# Swapping antibody side chains against y4jI

The target is the uncharacterized protein y4jI from Sinorhizobium fredii.

Target sequence: MAPSGRSKTASPLTGRSAVVPWGRLASHWSMTMSKEAGKGDNHGGGPGKIEIIVVVNGQPTQVEANPNQPLHVVRTKALENTQNVAQPAENWEFKDEAGTLLDADKKIGDFGFANTGTLFLSLKAGVAGA

Starting antibody Fv, with each chain numbered sequentially: VH: QVQLVQSGAEVKKPGASVKVSCKGSGYNLLFSLIHWVRQAPGQRLEWIGEILAILGTTKYNQKFKGRVTLTVDISASTAYMELSSLRSEDTAVYYCARTDALTKDNKLDIWGQGTLVTVSS VL: DVVMTQSPLSLPVTPGEPASISCRSSQSLVLYNGKNLLNWYLQKPGQSPQLLIYGASNRASGVPDRFSGSGSGTDFTLKISRVEAEDVGVYYCMQTYDKPYTFGQGTKVEIK

Computed backbone of the complex, before any changes:
């Protein structure tokens, strides 16, 4: 993997700021992965659902979401999927790939996703146990 | 900037398997959906499936269920497609293509050069 | 599966003249937010496909402005305002609305 142009500032492709450095993601996924058709064959992917990649303190997960639900529903599921349950969910904040803080009370559909999307979730500044 | 470079042409007998590689260069492969698409001679393009590199999660076209396996080696920046139980009708050019999962659209914007797989007895 | 149907399948053109390609889907491609998940590709002879249009009407980076896409729902059109010699090849529409993703049959554009 070429580290140039991307991993240092967490801006992966377009010069945008990403909150997750490549080094942490690479260490999480340094093993070669062989993944069969997971549970996703009937995953629906139906037109009313959005598949969101959520990176929780560098640990990736996927959450299927209804665009009419508030974003904090995705937060709850992503924290459960990654076993980040020691802190209350409201101590966690969402950012997009540019590092913009997102309002978790807004509907998922308000953020402009097509049928896929990516969000970043981390503890708010000053929360212990980060 | 991002390029996808595929492994070379393969000639296989019916019943064998083939594994095609797709090496990405550039920094965004981790947040890429890597799609596999084939084109038999004179036929339309046919989507085989996709793999999300950062998680290794896959979706497959059910036409290939049980015969196709998609994998990623993140440290090598390489995606793989393995197709087993080959038949003569699997003769095609196989492409990898990517969607940037950090964007808010769903397009296959970068394609590999293609890998010809010929299945003949 | 969503069936994609292109017409015409063969389109001989004179350089400098316009061309128009139709793509029809068996179901609506309109997403919850009004986006149409329909892309257009050109496969030049001996080459891999290249993206021309995404979201029915957005030109991909580097694509000349003589290419335009329009349409919504189930009916989509690609137009080339003035065909040039380098525009020959097979044009495909592709839906990314529902899996498996599917392509049209292709429209072969050639100089007559």
């Amino acid at each position: 993997m070429a580290p140039s142009g991307r991993s240092k500032t967490a801006s992966p492709l377009t010069g945008r700021s990403a909150v997750v450095p490549w080094g942490r993601l690479a260490s999480h996924w340094s093993m070669t992965m062989s993944k069969e058709a997971g549970k996703g064959d009937n995953h629906g992917g139906g037109p009313g659902k959005i598949e969101i990649i959520v990176v929780v303190n560098g640990q990736p997960t996927q959450v299927e979401a209804n665009p009419n639900q508030p974003l904090h529903v995705v937060r709850t599921k992503a924290l459960e999927n990654t076993q980040n349950v020691a802190q209350p969910a409201e101590n966690w904040e969402f950012k997009d790939e540019a590092g913009t803080l997102l309002d978790a009370d807004k509907k998922i559909g308000d953020f402009g996703f097509a049928n896929t999307g990516t969000l970043f979730l981390s503890l708010k500044a000053g929360v212990a146990g980060a | 900037q991002v390029q996808l470079v595929q492994s070379g042409a393969e000639v296989k007998k019916p019943g064998a398997s083939v594994k095609v590689s797709c090496k990405g260069s550039g920094y965004n492969l981790l947040f890429s959906l890597i799609h596999w698409v084939r084109q038999a001679p004179g036929q339309r393009l046919e989507w085989i499936g996709e793999i999300l590199a950062i998680l290794g999660t896959t979706k497959y076209n059910q036409k290939f269920k049980g015969r196709v396996t998609l994998t990623v080696d993140i440290s090598a920046s390489t995606a793989y497609m393995e197709l087993s139980s080959l038949r003569s009708e699997d003769t095609a050019v196989y492409y990898c293509a990517r969607t940037d999962a950090l964007t808010k659209d769903n397009k296959l914007d970068i394609w590999g050069q293609g890998t010809l797989v010929t299945v003949s007895s | 599966d969503v069936v994609m149907t292109q017409s015409p399948l063969s389109l001989p053109v004179t350089p400098g003249e316009p061309a128009s390609i139709s793509c029809r889907s068996s179901q609506s491609l309109v997403l919850y937010n009004g986006k149409n998940l329909l892309n257009w590709y050109l496969q030049k002879p001996g080459q891999s496909p290249q993206l021309l249009i995404y979201g029915a009407s957005n030109r991909a980076s580097g694509v000349p402005d003589r290419f335009s896409g329009s349409g919504s729902g189930t009916d989509f059109t690609l137009k080339i305002s003035r065909v040039e010699a380098e525009d020959v090849g097979v044009y495909y529409c592709m839906q990314t609305y529902d899996k498996p993703y599917t392509f049209g049959q292709g429209t072969k554009v050639e100089i007559k």

Every structure and binding effect described here is a computer prediction, not a measurement.

## Heavy Asn106 to Asp

Swapping heavy Asn106 to Asp is predicted to strengthen binding slightly. In CDR-H3, Asn already hydrogen-bonds to target Asn115. Asp keeps that bond, adds one to the same residue's backbone and packs against it, while a shift in pose lets light Tyr101 bond to it too. A carboxylate, with two accepting oxygens, plausibly suits the donors here. This mutant becomes the baseline.

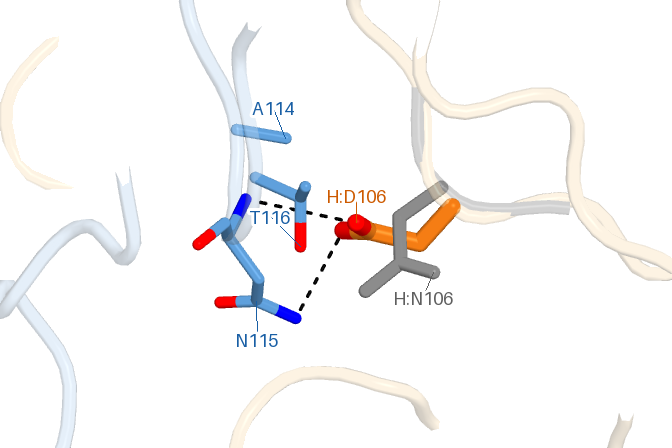
Heavy Asn106 (gray) to Asp (orange), with target Ala114, Asn115 and Thr116 in blue. The close-ups each come from a single predicted structure, whose polar contacts are dashed; the discussion ignores those that don't recur across predictions.

## Heavy Leu30 to Ile and Leu33 to Lys; light Thr96 to Val and Tyr101 to Leu

Together, these swaps are predicted to weaken binding greatly. Light Leu101 has no hydroxyl to bond with target Asn115. Heavy Ile30 gains target Ala26, but its CDR-H1 neighbor Phe31 comes away from target Val55, Thr118 and Phe120. Those losses may explain the drop, though no single swap can be blamed.

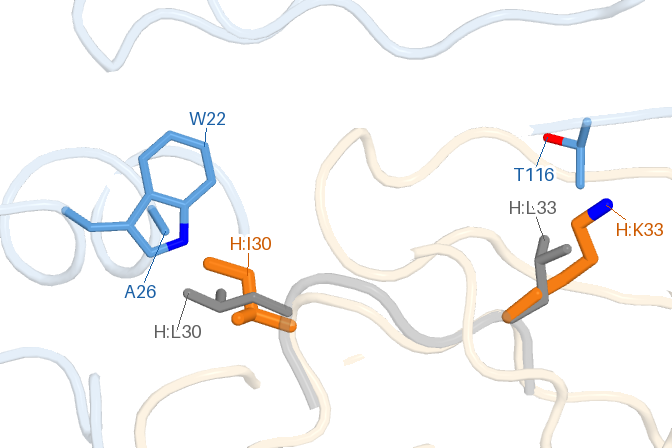
Heavy Leu30 to Ile and Leu33 to Lys, with target Trp22, Ala26 and Thr116.

## Heavy Gly56 to Ile

Heavy Gly56 to Ile is predicted to be tolerated. The new CDR-H2 side chain rests on target Met33, where Gly had no lasting partner. Meanwhile, heavy Thr57 loses its hydrogen bond to target Gln62, and heavy Lys59 its salt bridge to target Glu51. Gains and losses may cancel, and the baseline stays.

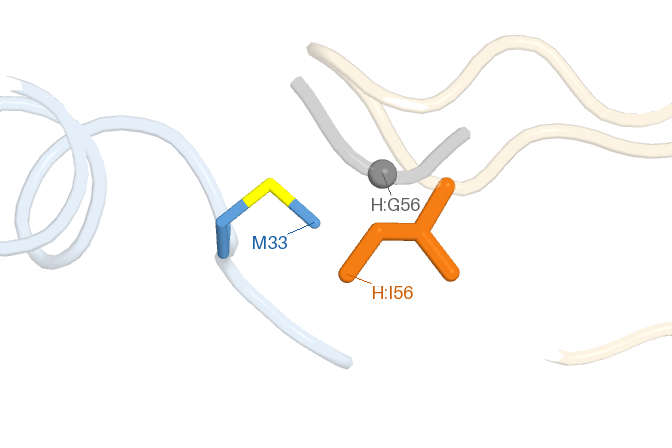
Heavy Gly56 to Ile, beside target Met33.

## Heavy Lys104 to Asn; light Tyr32 to Asn and Tyr97 to Phe

This mutant is expected to reduce affinity sharply. The antibody binds in a different pose, and heavy Asn104 lacks the bond Lys made to the backbone of target Phe111. Light Asn32 finds polar partners but gives up Tyr's contacts with target Ile50, Gly109 and Phe113. Short amides may be poor substitutes for a long amine and a broad ring.

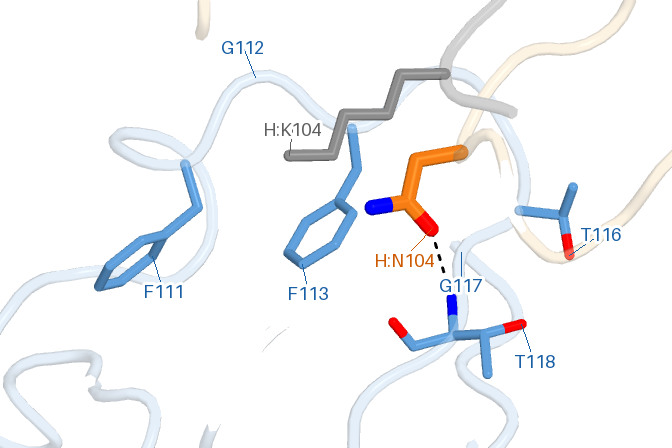
Heavy Lys104 to Asn, with target Phe111, Gly112, Phe113 and Thr118.

## Light Tyr32 to His

On its own, light Tyr32 to His is predicted to be highly damaging. This CDR-L1 Tyr lies against target Ile50, Pro67 and Gly109 and hydrogen-bonds to the backbone of target Phe113. His keeps only the Pro67 and Gly109 contacts, and the antibody adopts another pose. The smaller ring probably cannot span the site.

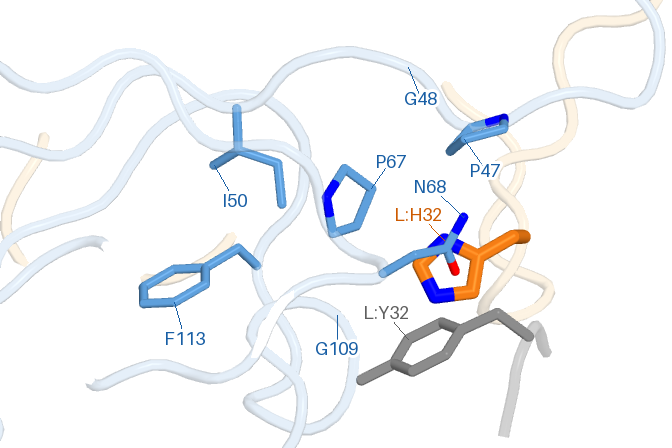
Light Tyr32 to His, among target Ile50, Pro67, Gly109 and Phe113.

## Heavy Phe31 to Met, Lys59 to His and Leu102 to His; light Tyr101 to Thr

The combination is predicted to impair binding severely. Heavy Met31 reaches target Ile53 but misses Val55 and Phe120, heavy His59 replaces the salt bridge to target Glu51 with a hydrogen bond, and light Thr101 lets go of target Asn115. Heavy His102 adds bonds to target Trp22 and Glu97, which apparently do not compensate.

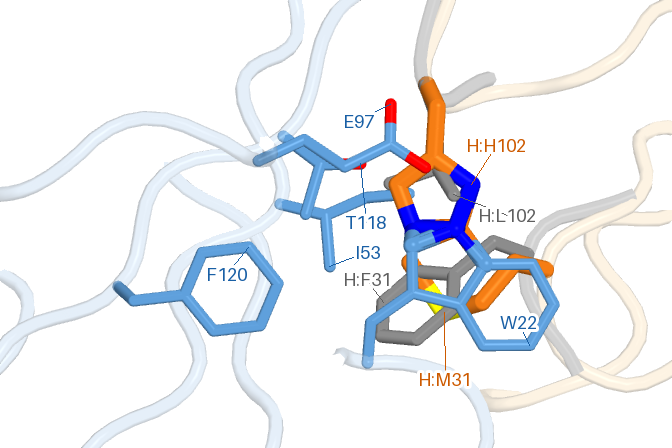
Heavy Phe31 to Met and Leu102 to His, with target Trp22, Glu97, Thr118 and Phe120.

## Heavy Thr99 to Ile, Ala101 to Thr and Asp106 to Asn; light Lys35 to Arg

Predicted binding is essentially unchanged by these swaps. Heavy Thr101 adds packing on target Ile53 and further bonding to target Thr118, and light Arg35 preserves the bond to the backbone of target Gly112. However, heavy Asn106 and light Tyr101 both give up contacts with target Asn115, perhaps offsetting the gain. None of the swaps is kept.

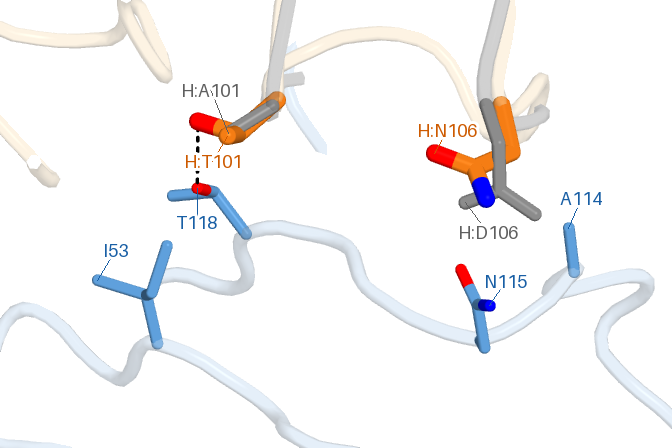
Heavy Ala101 to Thr and Asp106 to Asn, with target Ile53, Asn115 and Thr118.

## Heavy Thr57 to Ser and Lys104 to Ser; light Leu31 to Val and Asn33 to Thr

These swaps are predicted to diminish binding greatly, and the modelled complex is too uncertain to show new contacts. In the baseline, heavy Lys104 and both light residues hold the target stretch from Phe111 to Ala114, while heavy Thr57 bonds to target Gln62. Trimming them all may remove too much support.

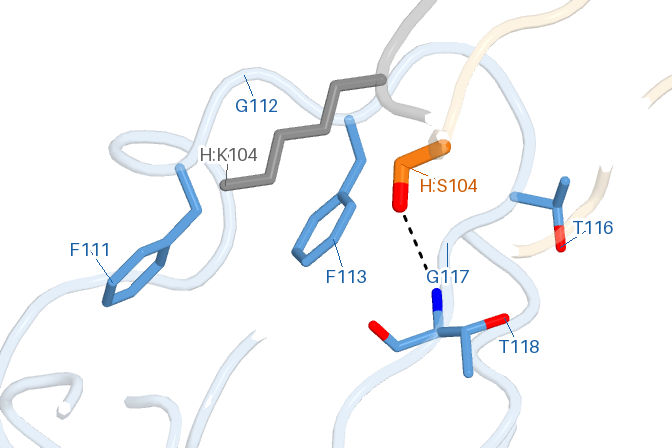
Heavy Lys104 to Ser, with target Phe111, Gly112 and Phe113.

## Heavy Ala101 to Thr and Asp106 to Tyr; light Leu37 to Asn and Asp98 to Trp

This set is predicted to be tolerated, without improving on the baseline. Heavy Thr101 again reaches target Ile53, light Asn37 bonds to target Asn115, and light Trp98 covers target Gly45, Gly46 and Pro47. In what may be an even exchange, heavy Tyr106 only packs where Asp also hydrogen-bonded, and light Asn33 loses its bond to target Phe113.

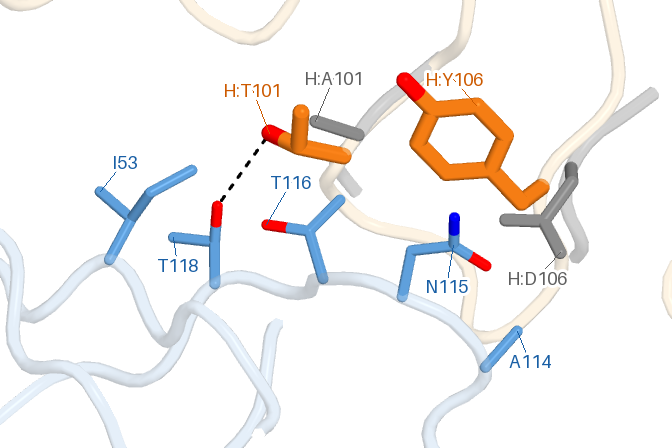
Heavy Ala101 to Thr and Asp106 to Tyr, with target Ile53, Asn115, Thr116 and Thr118.

## Heavy Lys59 to Asn

Changing heavy Lys59 to Asn is expected to reduce affinity. The short, neutral side chain cannot maintain the CDR-H2 salt bridge to target Glu51 and finds no stable replacement. That is probably only part of the reason, since earlier mutants lose the bridge at no net cost.

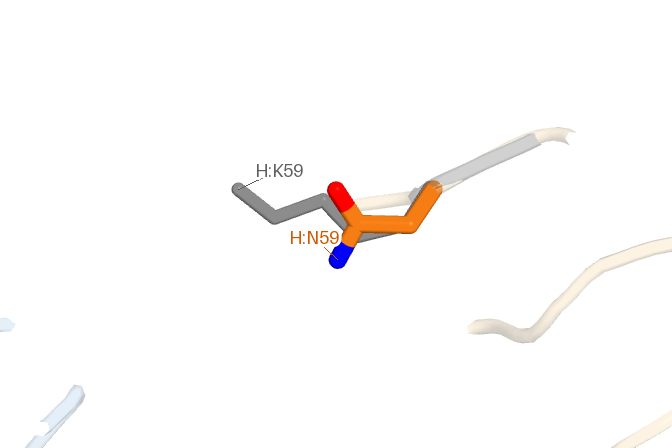
Heavy Lys59 to Asn, with no target residue near enough to show.

## Heavy Leu30 to Ile and Ala101 to Thr; light Leu37 to Gln

This mutant is predicted to improve binding and becomes the baseline. Heavy Ala101 offered just a backbone bond to target Thr118, whereas Thr adds a side-chain bond and packs against target Ile53. Heavy Ile30 loses target Trp22, and light Gln37, like Leu, only grazes target Ala114 and Asn115. Other contacts lapse, including the heavy Lys59 salt bridge, so the gain is not fully explained and cannot be assigned to one swap.

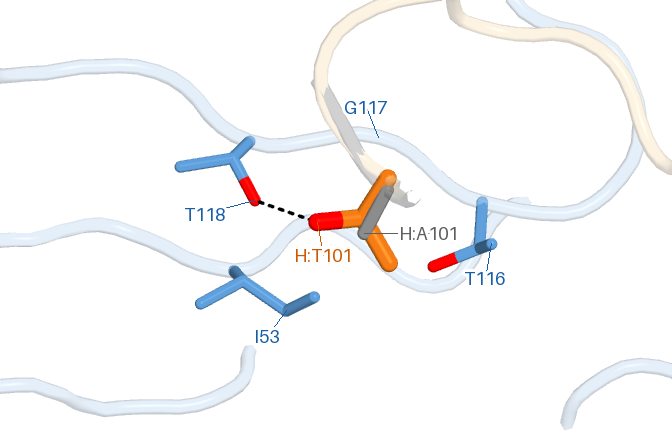
Heavy Ala101 to Thr, with target Ile53 and Thr118.

## Heavy Ser32 to Asp, Leu33 to Lys, Thr58 to Pro and Thr99 to Leu

These swaps are predicted to boost binding, and all are carried forward. Where heavy Leu33 merely brushed target Thr116, Lys packs against it and forms a salt bridge with target Glu51. Its charge may also ease repulsion from heavy Glu50, now close to that same acid. The other new residues hardly meet the target, so heavy Lys33 is a plausible contributor, although it also appeared in a mutant predicted to bind far more weakly.

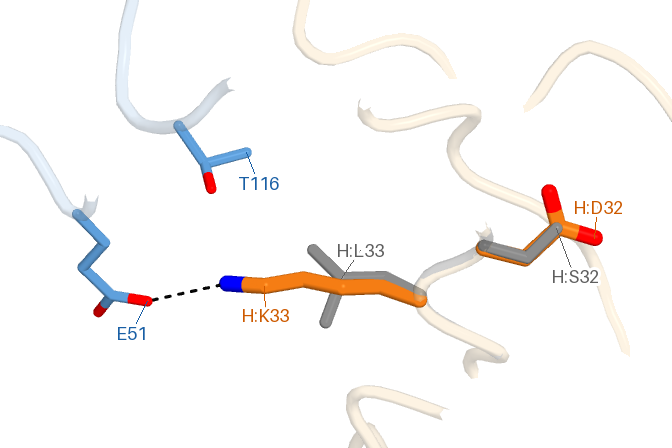
Heavy Leu33 to Lys and Ser32 to Asp, with target Glu51 and Thr116.

## Heavy Ile54 to Tyr, Thr101 to Tyr and Asp106 to Thr; light Gln37 to Asn

As a group, these are predicted to be very damaging. Both new rings pick up contacts near the target's N-terminus, but heavy Tyr101 leaves target Ile53, and heavy Phe31 leaves target Thr118 and Phe120. Heavy Thr106 retains only part of Asp's hold on target Asn115. The added bulk may disturb the fit against the target's strands.

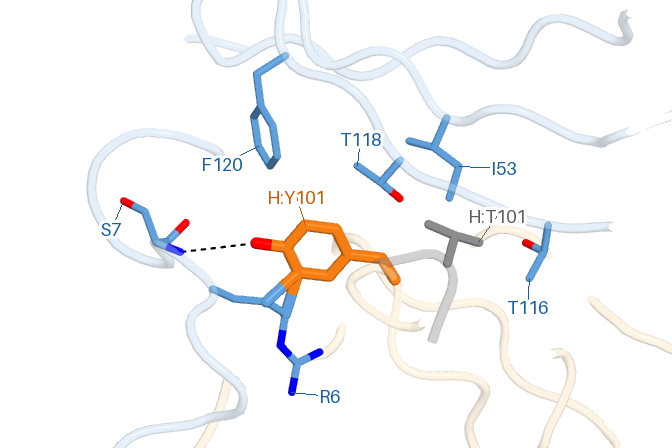
Heavy Thr101 to Tyr, with target Arg6, Ser7, Ile53, Thr118 and Phe120.

## Heavy Thr57 to Gly

Little change in affinity is expected from heavy Thr57 to Gly, and the baseline stands. By now this CDR-H2 Thr only skims target Gln62, so there is probably little to lose when Gly makes no lasting contact.

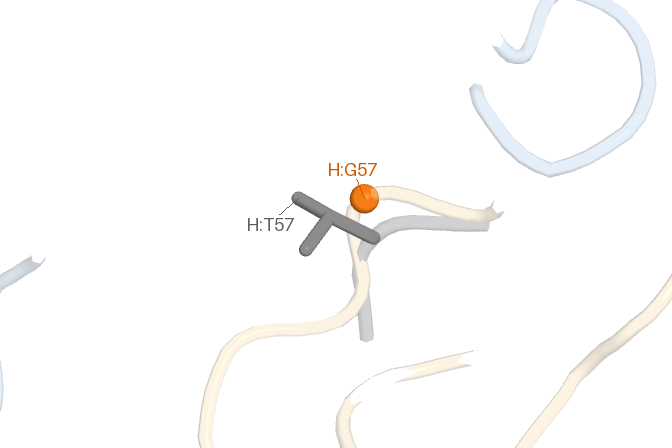
Heavy Thr57 to Gly, with no target residue within drawing range.

## Heavy Asn28 to Ser and Pro58 to Thr; light Thr96 to Val and Tyr101 to Leu

The mutant is predicted to be tolerated but is not kept. Light Val96 still bonds to target Asn115 through its backbone, which needs no hydroxyl, and light Tyr101 had already drifted to the edge of contact. Heavy Ser28 meets target Gly5 and Arg6 without evident benefit, while heavy position 58 stays off the target.

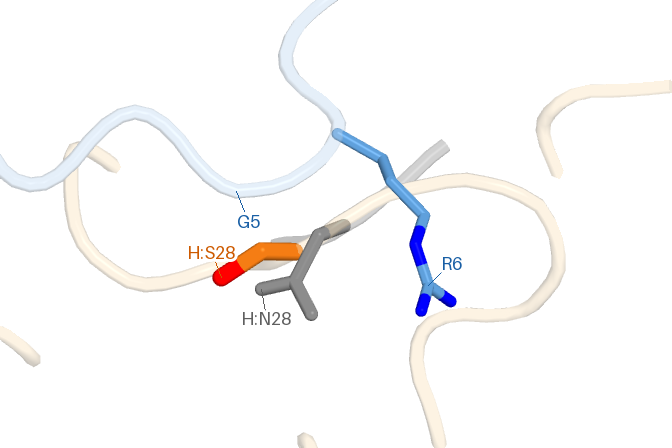
Heavy Asn28 to Ser, beside target Gly5 and Arg6.

## Heavy Lys33 to Leu and Asp106 to Asn; light Leu31 to Phe and Lys35 to Asn

Combined, these swaps are predicted to weaken binding. Heavy Leu33 cannot form the salt bridge to target Glu51, and light Asn35 drops the bond to the backbone of target Gly112. Light Phe31 and heavy Asn106 add packing around target Asn115, seemingly too little to replace what the lysines supplied.

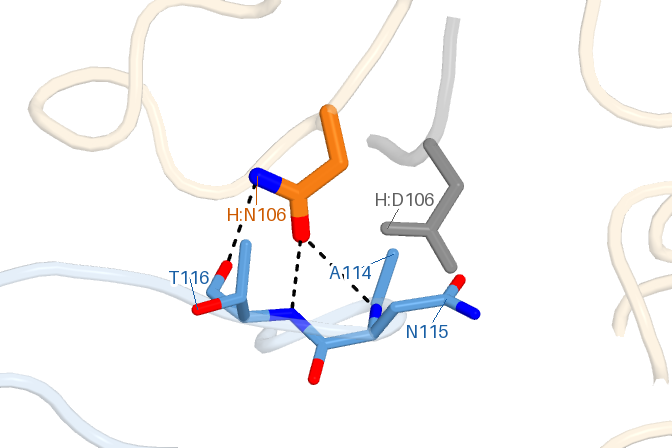
Heavy Asp106 to Asn, with target Ala114, Asn115 and Thr116.

## Heavy Lys33 to Leu and Thr101 to Leu; light Val30 to Leu and Lys35 to Asn

This set is predicted to impair binding substantially. The same lysine contacts with target Glu51 and Gly112 disappear. Heavy Leu101 also loses target Ile53, keeping just a backbone bond to target Thr118, and light position 30 remains out of contact. The losses may add up, but their shares are unknown.

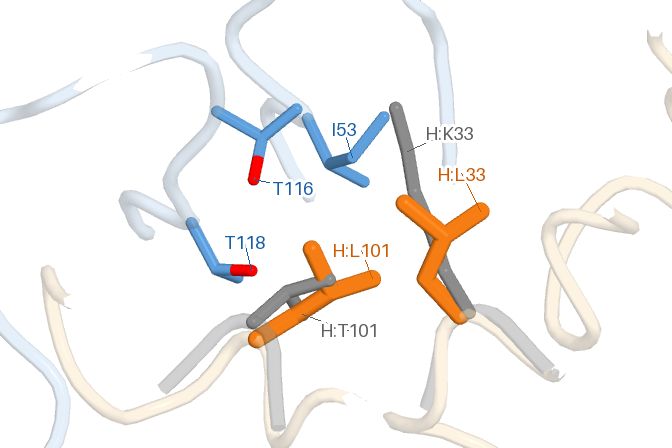
Heavy Thr101 to Leu and Lys33 to Leu, with target Ile53, Thr116 and Thr118.

## Heavy Thr101 to Ala

Reverting heavy Thr101 to Ala is predicted to leave binding about the same. Ala gives up target Ile53 and the side-chain bond to target Thr118, but its backbone still bonds there. Thr's extra contacts may be worth little, or new ones near the target's N-terminus may compensate. The baseline keeps Thr.

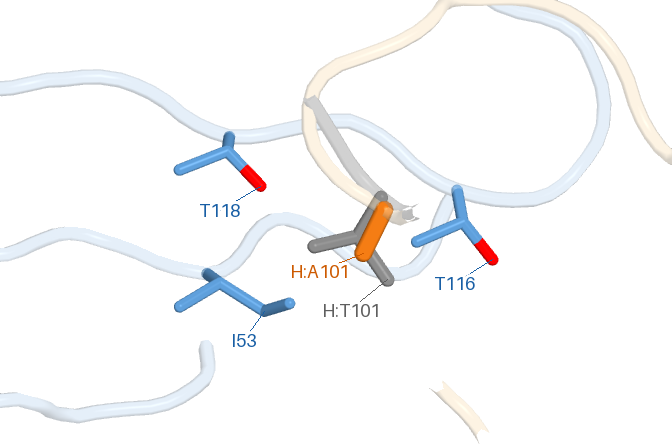
Heavy Thr101 to Ala, with target Ile53, Thr116 and Thr118.

## Heavy Thr101 to Val

Heavy Thr101 to Val is predicted to be tolerated and is not adopted. Similar in shape to Thr, Val packs against target Ile53 and Thr116 and keeps a backbone bond to target Thr118. The hydroxyl therefore looks dispensable.

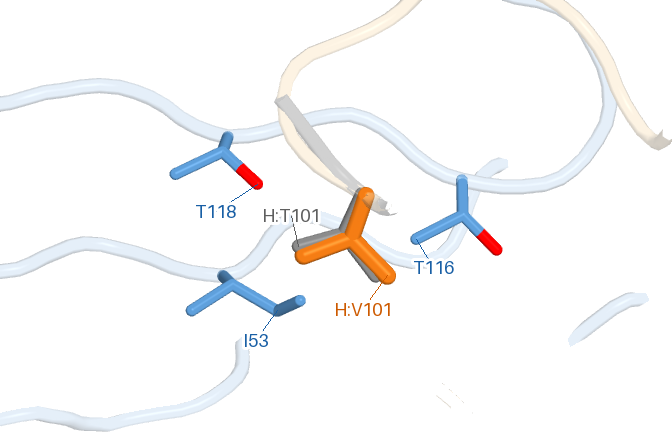
Heavy Thr101 to Val, with target Ile53, Thr116 and Thr118.

## What the predictions favor

The best design combines heavy Leu30 to Ile, Ser32 to Asp, Leu33 to Lys, Thr58 to Pro, Thr99 to Leu, Ala101 to Thr and Asn106 to Asp with light Leu37 to Gln. Together they are expected to enhance affinity greatly over the start, with a confidently modelled interface.

Its sequence: VH: QVQLVQSGAEVKKPGASVKVSCKGSGYNLIFDKIHWVRQAPGQRLEWIGEILAILGTPKYNQKFKGRVTLTVDISASTAYMELSSLRSEDTAVYYCARLDTLTKDDKLDIWGQGTLVTVSS VL: DVVMTQSPLSLPVTPGEPASISCRSSQSLVLYNGKNQLNWYLQKPGQSPQLLIYGASNRASGVPDRFSGSGSGTDFTLKISRVEAEDVGVYYCMQTYDKPYTFGQGTKVEIK

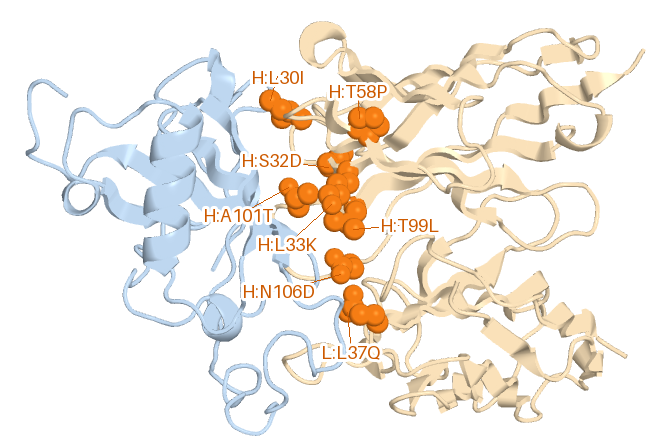
The whole complex, with the target pale blue, the antibody pale orange and its changed side chains as orange spheres.

The predictions favor a binder that hydrogen-bonds along the target stretch from Phe111 to Asn115, largely to its backbone. Long lysines at heavy 104 and light 35 do this alongside light Asn33, and Asp has a slight edge over Asn at heavy 106. Light Tyr32, which combines broad packing with a hydrogen bond, has the strongest support from a single swap.

On the target's strands, the favored design sets hydrophobic heavy Phe31 and Leu102 against target Thr118 and Phe120, and positive heavy Lys33 and Lys59 beside target Glu51. Heavy 101 suits a compact residue, whether Thr, Ala or Val, with its backbone bonded to target Thr118.

The predictions argue against shrinking light Tyr32 or shortening the interface lysines and, less certainly, against Leu or Tyr at heavy 101, which appear only alongside other swaps. Extra contacts near the target's N-terminus bring no consistent predicted benefit.